The target is a DinB-like domain-containing protein from Bacteroidota.

Target sequence: MNIHSTIKTRENFIKLINDMTLDELNKIPEGFNNNIAWNFGHVIVTQQIICYKLSGQEMLVHDQLVEKYRKGTKPEAPISAKELEELKILSLSTLESFKNDLMAGSFTKYSEYTTSFGVTLKSIHEAVEFNGIHEGMHLGYAMALRKAVRA

Starting minibinder sequence: SEEERERIFEEYAERLKGVPEDDLVKIFEIIGELIVLGFSADEIYEAAEEAGIPVPLVDWFLDDMFPPKEEKR

Co-folded model of the target and the binder:
């Protein structure tokens, strides 16, 4: 198992964010339900849920952050520059730690989880695969949001 | 106009067909643009299906971004 493509997806997400202003990242364009900042936080916390929490491992992000960005949430207030910097740091540090934890064999159990459309994750291997797809989807969506904000 | 709306839909559906099926970022950029333009979930499923994109993948994306619907995909 390797996560090279997911790391590249996160790096590209950071590049997109660095090319935009905080106001742009917080804007919810007409016709959308969230903003680019939310999508960035969402991929970070979702990876932690499906890889760490469902493996019975302590997540590397605080429960507060999870509650803010987990599936079913949306932006309630603009994020600050400080929170954005925290997310950028966590974006890469969580994957670096995950790579090391995978190599250490830390993920020996998995709580079966049926996704909202019916695919059931039964192992860390399936979680890694699905997460890569999920993060790519959200990066693509963030690129559409960028176009909408700048239109 | 409804004519202009259909022309725009066909343009985006054609763009989607031209994307390699493993370029998920580009696929979901185009799908995101359809959402911005106000196309329905059913229309988005139609475009994805015609482009050979697995409908369950699109459904997962839409469910992640929007409240679940009672109606079937």
């Amino acid at each position: 198992m390797n996560i090279h493509s997911t790391i590249k997806t996160r790096e590209n997400f950071i590049k997109l964010i660095n090319d935009m202003t905080l106001d742009e990242l917080n804007k919810i364009p007409e016709g959308f339900n969230n903003n680019i900042a939310w999508n960035f936080g969402h991929v970070i916390v979702t990876q932690q849920i499906i890889c760490y929490k469902l493996s019975g491992q302590e997540m590397l992000v605080h429960d507060q952050l999870v509650e803010k960005y987990r599936k079913g949430t949306k932006p309630e207030a603009p994020i600050s520059a400080k929170e954005l910097e925290e997310l950028k740091i966590l974006s890469l540090s969580t994957l670096e730690s995950f790579k090391n934890d995978l190599m250490a064999g830390s993920f020996t159990k998995y709580s079966e989880y049926t996704t909202s459309f019916g695919v059931t994750l039964k192992s860390i291997h399936e979680a890694v695969e699905f997460n890569g797809i999920h993060e790519g989807m959200h990066l693509g969506y963030a690129m559409a949001l960028r176009k909408a904000v700048r239109a | 106009s409804e004519e202009e709306r259909e022309r725009i839909f066909e343009e985006y559906a054609e763009r989607l067909k031209g994307v390699p099926e493993d370029d998920l970022v580009k696929i979901f950029e185009i799908i995101g643009e359809l959402i911005v333009l106000g196309f329905s979930a059913d229309e988005i499923y139609e475009a994805a299906e015609e482009a050979g994109i697995p409908v369950p993948l699109v459904d997962w994306f839409l469910d992640d971004m929007f409240p679940p619907k009672e109606e079937k995909r």

All structures and binding changes here come from a model's predictions for each variant, not from measurements.

Round 1. Binder F28, in helix 2, rests on target M137. Would F28V be expected to raise or lower binding relative to the parent, the best design so far?

Result: Lower it, most likely, so the starting design remains the parent. The model cannot place the mutant confidently; valine is probably too short to cover M137.

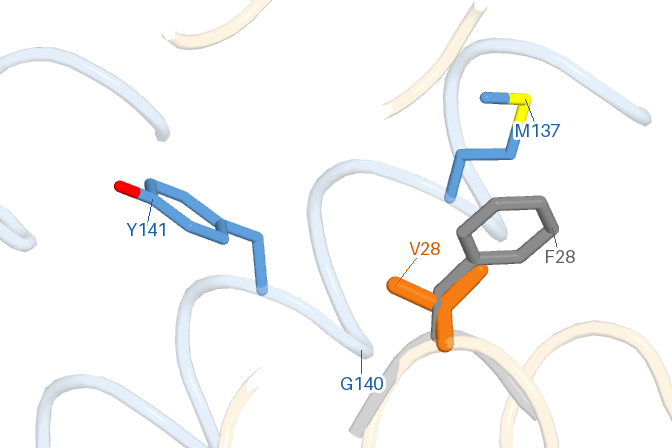
F28V near target M137, G140 and Y141, with the old side chain gray, the new one orange and target residues blue. Each close-up shows one of several predicted models, with close polar atoms joined by dashes; only those that persist from model to model count as bonds in the text.

Round 2. Binder I35, in helix 2, only grazes target G31 and Y141. What happens to binding with I35W?

Result: Predicted binding decreases, and the parent stays. No reliable complex emerges, perhaps because this edge of the interface has no room for tryptophan.

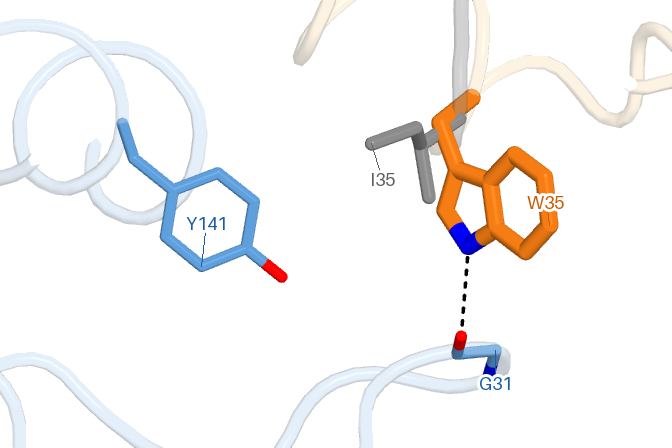
I35W beside target G31 and Y141.

Round 3. In binder helix 4, W60 lies against target F117, F130, H134 and M137, and binder M65 against target W38, H138 and Y141. Can W60M/M65V be regarded as beneficial?

Result: Yes, it is predicted to be highly beneficial and becomes the parent. M60 keeps the old partners except H134. V65 touches Y141 and hydrogen-bonds through its backbone to target N34, while binder D64 now packs against H138. Smaller side chains may let the helix seat better, though neither mutation can be credited alone.

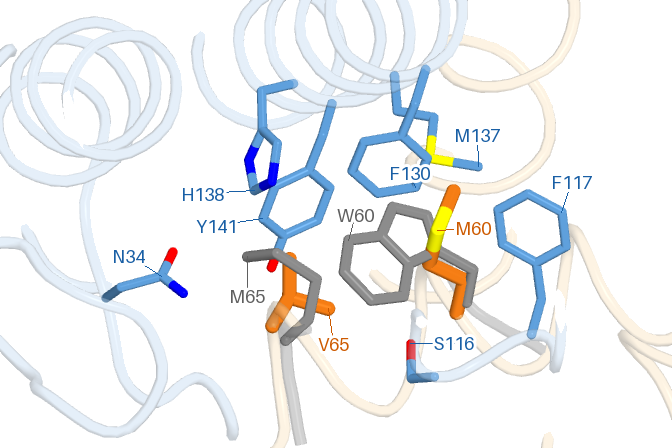
W60M/M65V among target N34, F117, F130, M137, H138 and Y141.

Round 4. Binder V25, in helix 2, sits against target G136 and L139. True or false: V25S would boost affinity.

Result: False; predicted affinity falls sharply, and the mutation is dropped. S25 touches only L139, and binder L57 loses contact with target M137. A small polar side chain likely covers this nonpolar patch poorly.

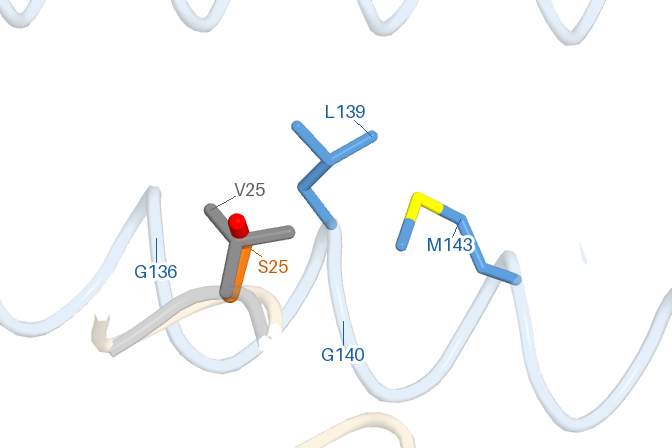
V25S with target G136, L139, G140 and M143.

Round 5. Binder E33, in helix 2, contacts target A144 and K147, forming a salt bridge with the lysine. After E33W, does the binder attach better?

Result: No, it is predicted to attach far less well, so E33 stays. Tryptophan still leans on K147, but the salt bridge and the A144 contact vanish. Bulk apparently cannot replace the charge pairing.

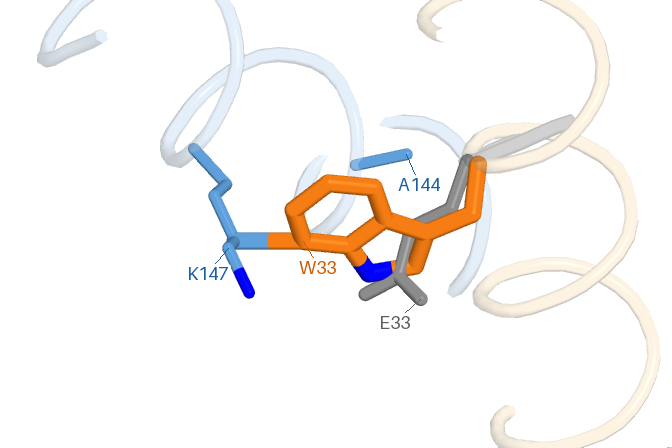
E33W beside target A144 and K147.

Round 6. Binder V65 touches target Y141, and its backbone hydrogen-bonds to target N34. Would V65E be expected to raise or lower binding?

Result: Lower it greatly, most likely, so V65 is kept. The model finds no dependable binding mode, plausibly because burying a charge beside the tyrosine ring is costly.

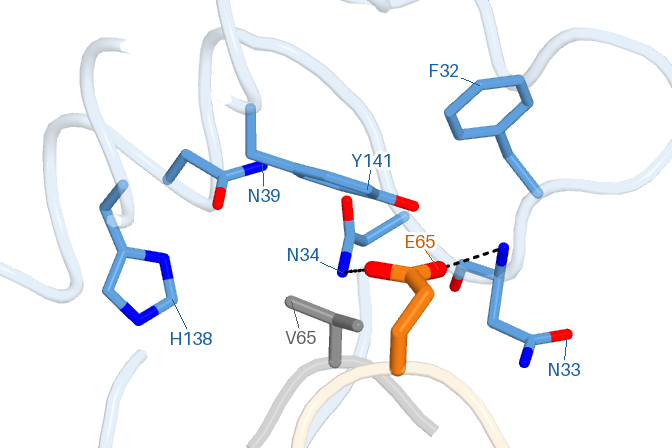
V65E among target F32, N34, H138 and Y141.

Round 7. Binder F61, in helix 4, nestles against target M137 and Y141. If F61I is introduced, what happens to binding?

Result: Predicted binding decreases steeply, and the parent stands. The mutant's placement is uncertain. Isoleucine is also hydrophobic, which suggests that the ring's size and flat shape matter.

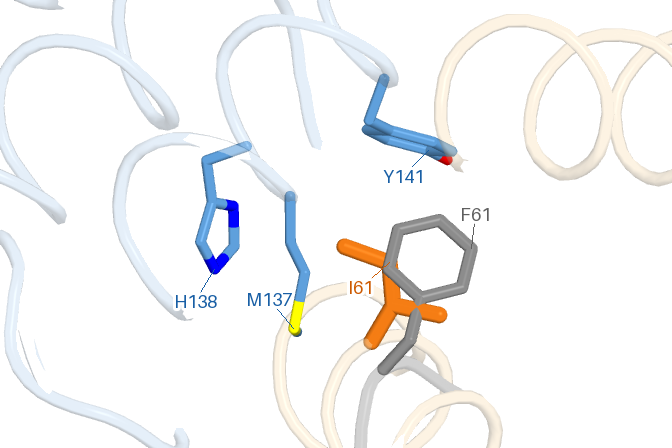
F61I with target M137, H138 and Y141.

Round 8. Binder D64, in helix 4, hydrogen-bonds to target H42, H134 and H138. Can D64N be regarded as beneficial for engaging the target?

Result: No, it is predicted to be very detrimental and is discarded. No convincing complex forms in the model. Asparagine has nearly the same shape, so the histidines probably favor aspartate's charge or its paired acceptor oxygens.

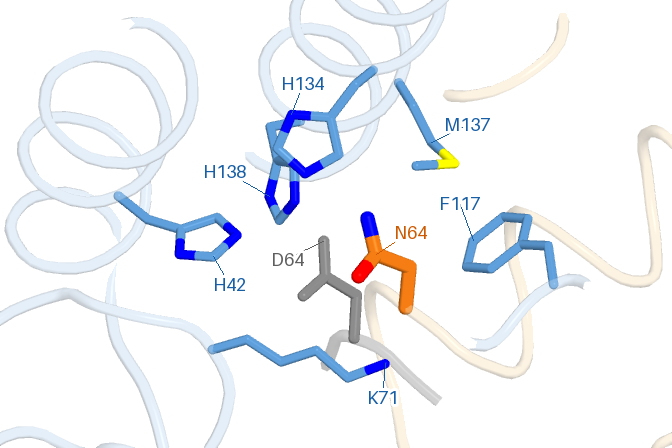
D64N amid target H42, H134 and H138.

Round 9. Binder F28 still rests on target M137 in the parent carrying W60M/M65V. True or false: F28V would boost affinity in this background.

Result: False; computed affinity drops a long way, and F28 remains. Again the binder has no well-defined position, suggesting that the changes in helix 4 leave the need for a large side chain here intact.

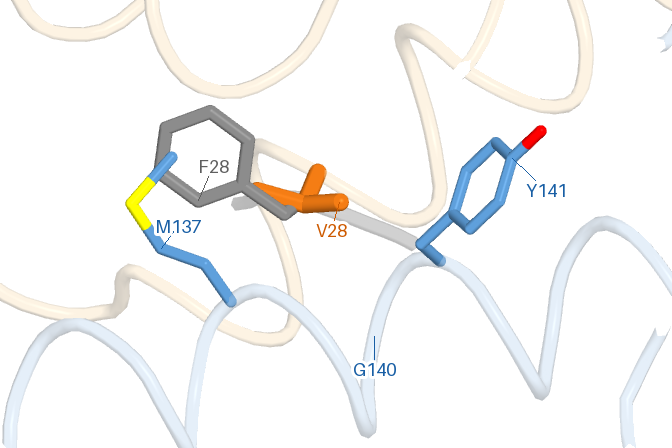
F28V with target M137, G140 and Y141.

Round 10. Binder L57, in helix 4, also presses on target M137. Does the binder attach better after L57V?

Result: No, it is expected to attach less well, so leucine stays. V57 only brushes M137, probably because the shorter side chain lacks the reach.

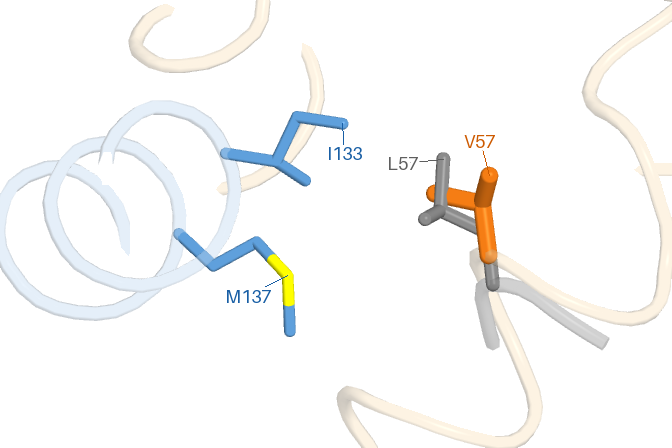
L57V near target I133 and M137.

Round 11. Binder D64 packs against target H42 and H138 and hydrogen-bonds to them and to H134. Would D64S be expected to raise or lower binding?

Result: Lower it, most likely, and the parent is unchanged. S64 keeps a hydrogen bond only to H138. The setback is milder than with asparagine, perhaps because a small hydroxyl fits among the histidines more easily than an amide, though both lack the charge.

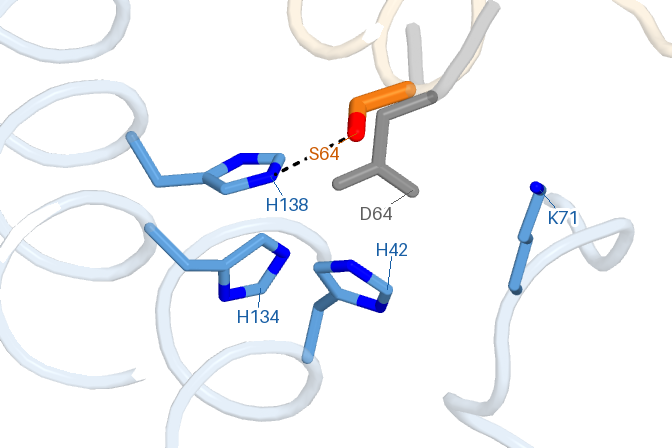
D64S with target H42, K71, H134 and H138.

Round 12. Binder E29, in helix 2, lies on target G140 and M143, and binder L57 on target M137. What happens to binding with E29W/L57V?

Result: Predicted binding decreases severely, and neither mutation is kept. The model gives no trustworthy arrangement. L57V alone does less harm, so tryptophan probably adds to the damage, perhaps by crowding the target helix.

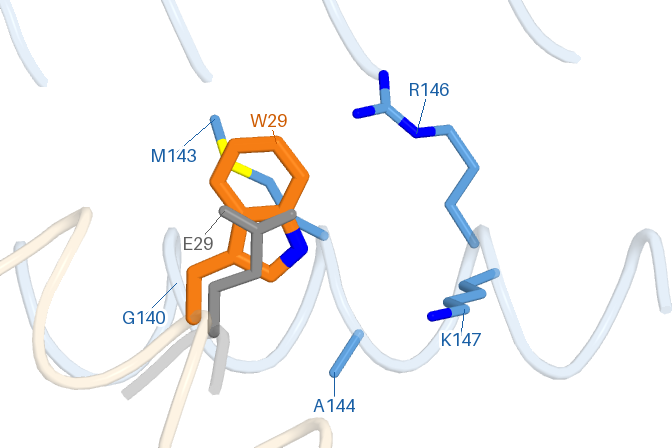
E29W near target G140, M143, A144 and K147.

Round 13. Binder D64 hydrogen-bonds to the target's H42, H134 and H138 cluster. Can D64Q be considered beneficial?

Result: No, it is modelled as strongly detrimental, so D64 stays. The binder cannot be positioned with confidence. Glutamine is neutral and longer, and its failure supports the idea that this site prefers a compact carboxylate.

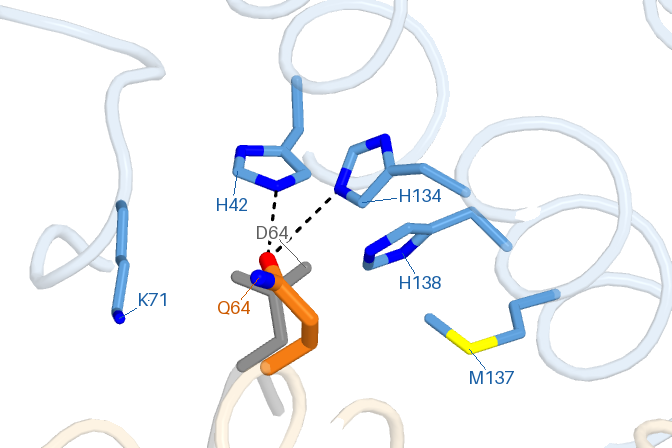
D64Q among target H42, H134, M137 and H138.

Round 14. Binder D59, in helix 4, makes no lasting contact with the target. True or false: D59R would boost affinity.

Result: True, predicted affinity goes up, and D59R joins the parent. R59 has no consistent target partner either, and binder D63 loses its salt bridge to target K71. The contacts do not explain the gain.

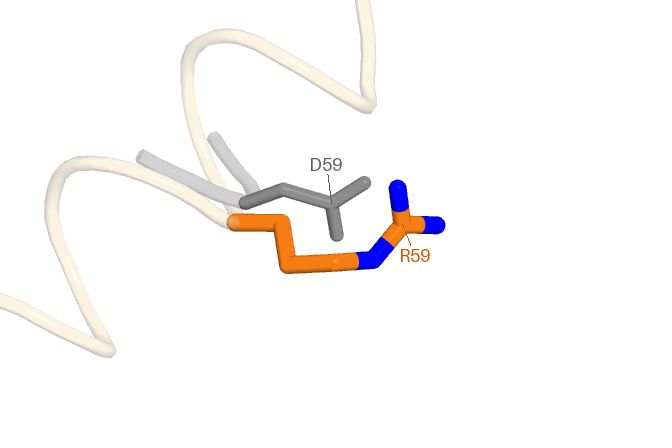
D59R, with no target residue near enough to be drawn.

Round 15. Binder P56, in helix 4, leans on target F117. After P56Q, does the binder attach better than before?

Result: No, it is predicted to attach about as before, so the parent keeps P56. Q56 also lies against F117, suggesting that this contact does not depend on proline's ring.

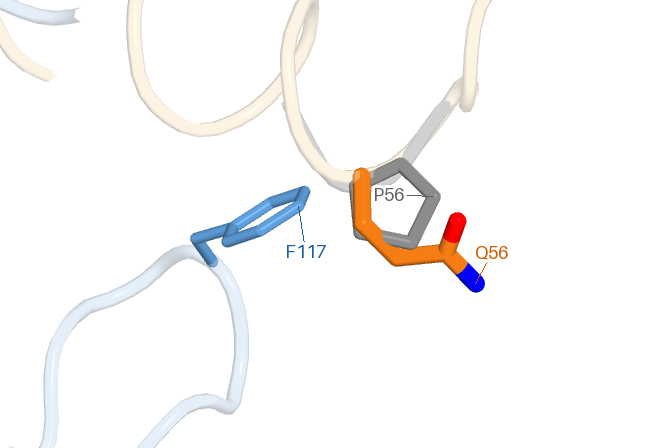
P56Q beside target F117.

Round 16. Binder V36, in helix 2, touches target F32 and A148. Would V36A be expected to raise or lower binding?

Result: Raise it greatly, most likely, and this becomes the parent. A36 retains only F32, while binder I35 gains packing against target Y141, and binder F61 against target H138. Binder R15 no longer sits near the like charge of target K147. The smaller residue may let the helices settle differently, outweighing the loss of binder D64's packing on H138 and binder V65's backbone bond to target N34.

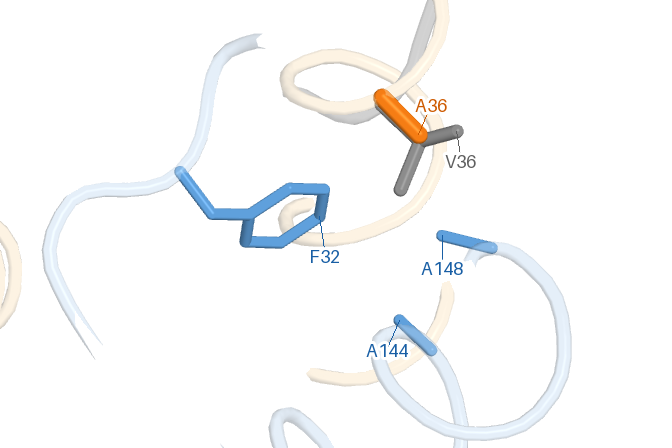
V36A with target F32, A144 and A148.

Round 17. In the binder's loops, P54 skims target F117 and P67 rests on target G72. What happens to binding with P54D/P67Y?

Result: Predicted binding decreases, and the pair is rejected. D54 has no stable target contact, and Y67 only grazes target N33. Binder F66 loses target F32, although binder L57 gains target I133. Removing prolines may loosen the loops, but the effects of the two mutations cannot be separated.

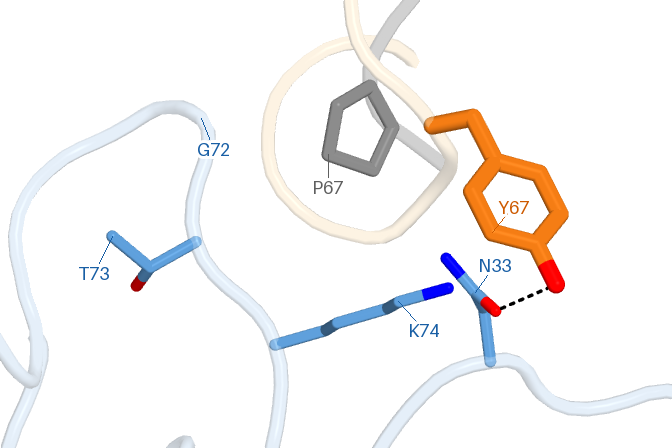
P67Y near target N33, G72, T73 and K74.

The best design overall carries V36A/D59R/W60M/M65V. It has a confidently modelled interface and is predicted to bind far better than the starting design.

Final sequence: SEEERERIFEEYAERLKGVPEDDLVKIFEIIGELIALGFSADEIYEAAEEAGIPVPLVRMFLDDVFPPKEEKR

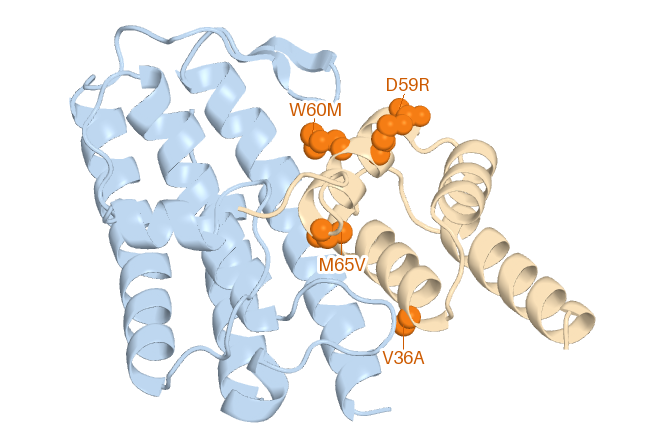
The final complex, with the target pale blue, the binder pale orange and side chains that differ from the start as orange spheres.

What does this target want from a binder? The predictions favor an aspartate at binder position 64, hydrogen-bonded to target H42, H134 and H138, with nonpolar packing from helices 2 and 4. Binder F28, L57 and F61 cover target M137 and appear to need their full size. Binder V25 suits the patch at target G136 and L139, while acidic binder E29 and E33 pair with target K147.

Less bulk is favored elsewhere: alanine at binder position 36, against target F32, and, tested only together, methionine at 60 by target F117 and F130 with valine at 65 by target Y141. Arginine at binder position 59 helps for unclear reasons, and 56 tolerates glutamine.

On the binder, the predictions argue against neutral replacements at 64, smaller branched residues at 28, 57 or 61, serine at 25, glutamate at 65, tryptophan at 33, 35 and probably 29, and the combined loop change P54D/P67Y.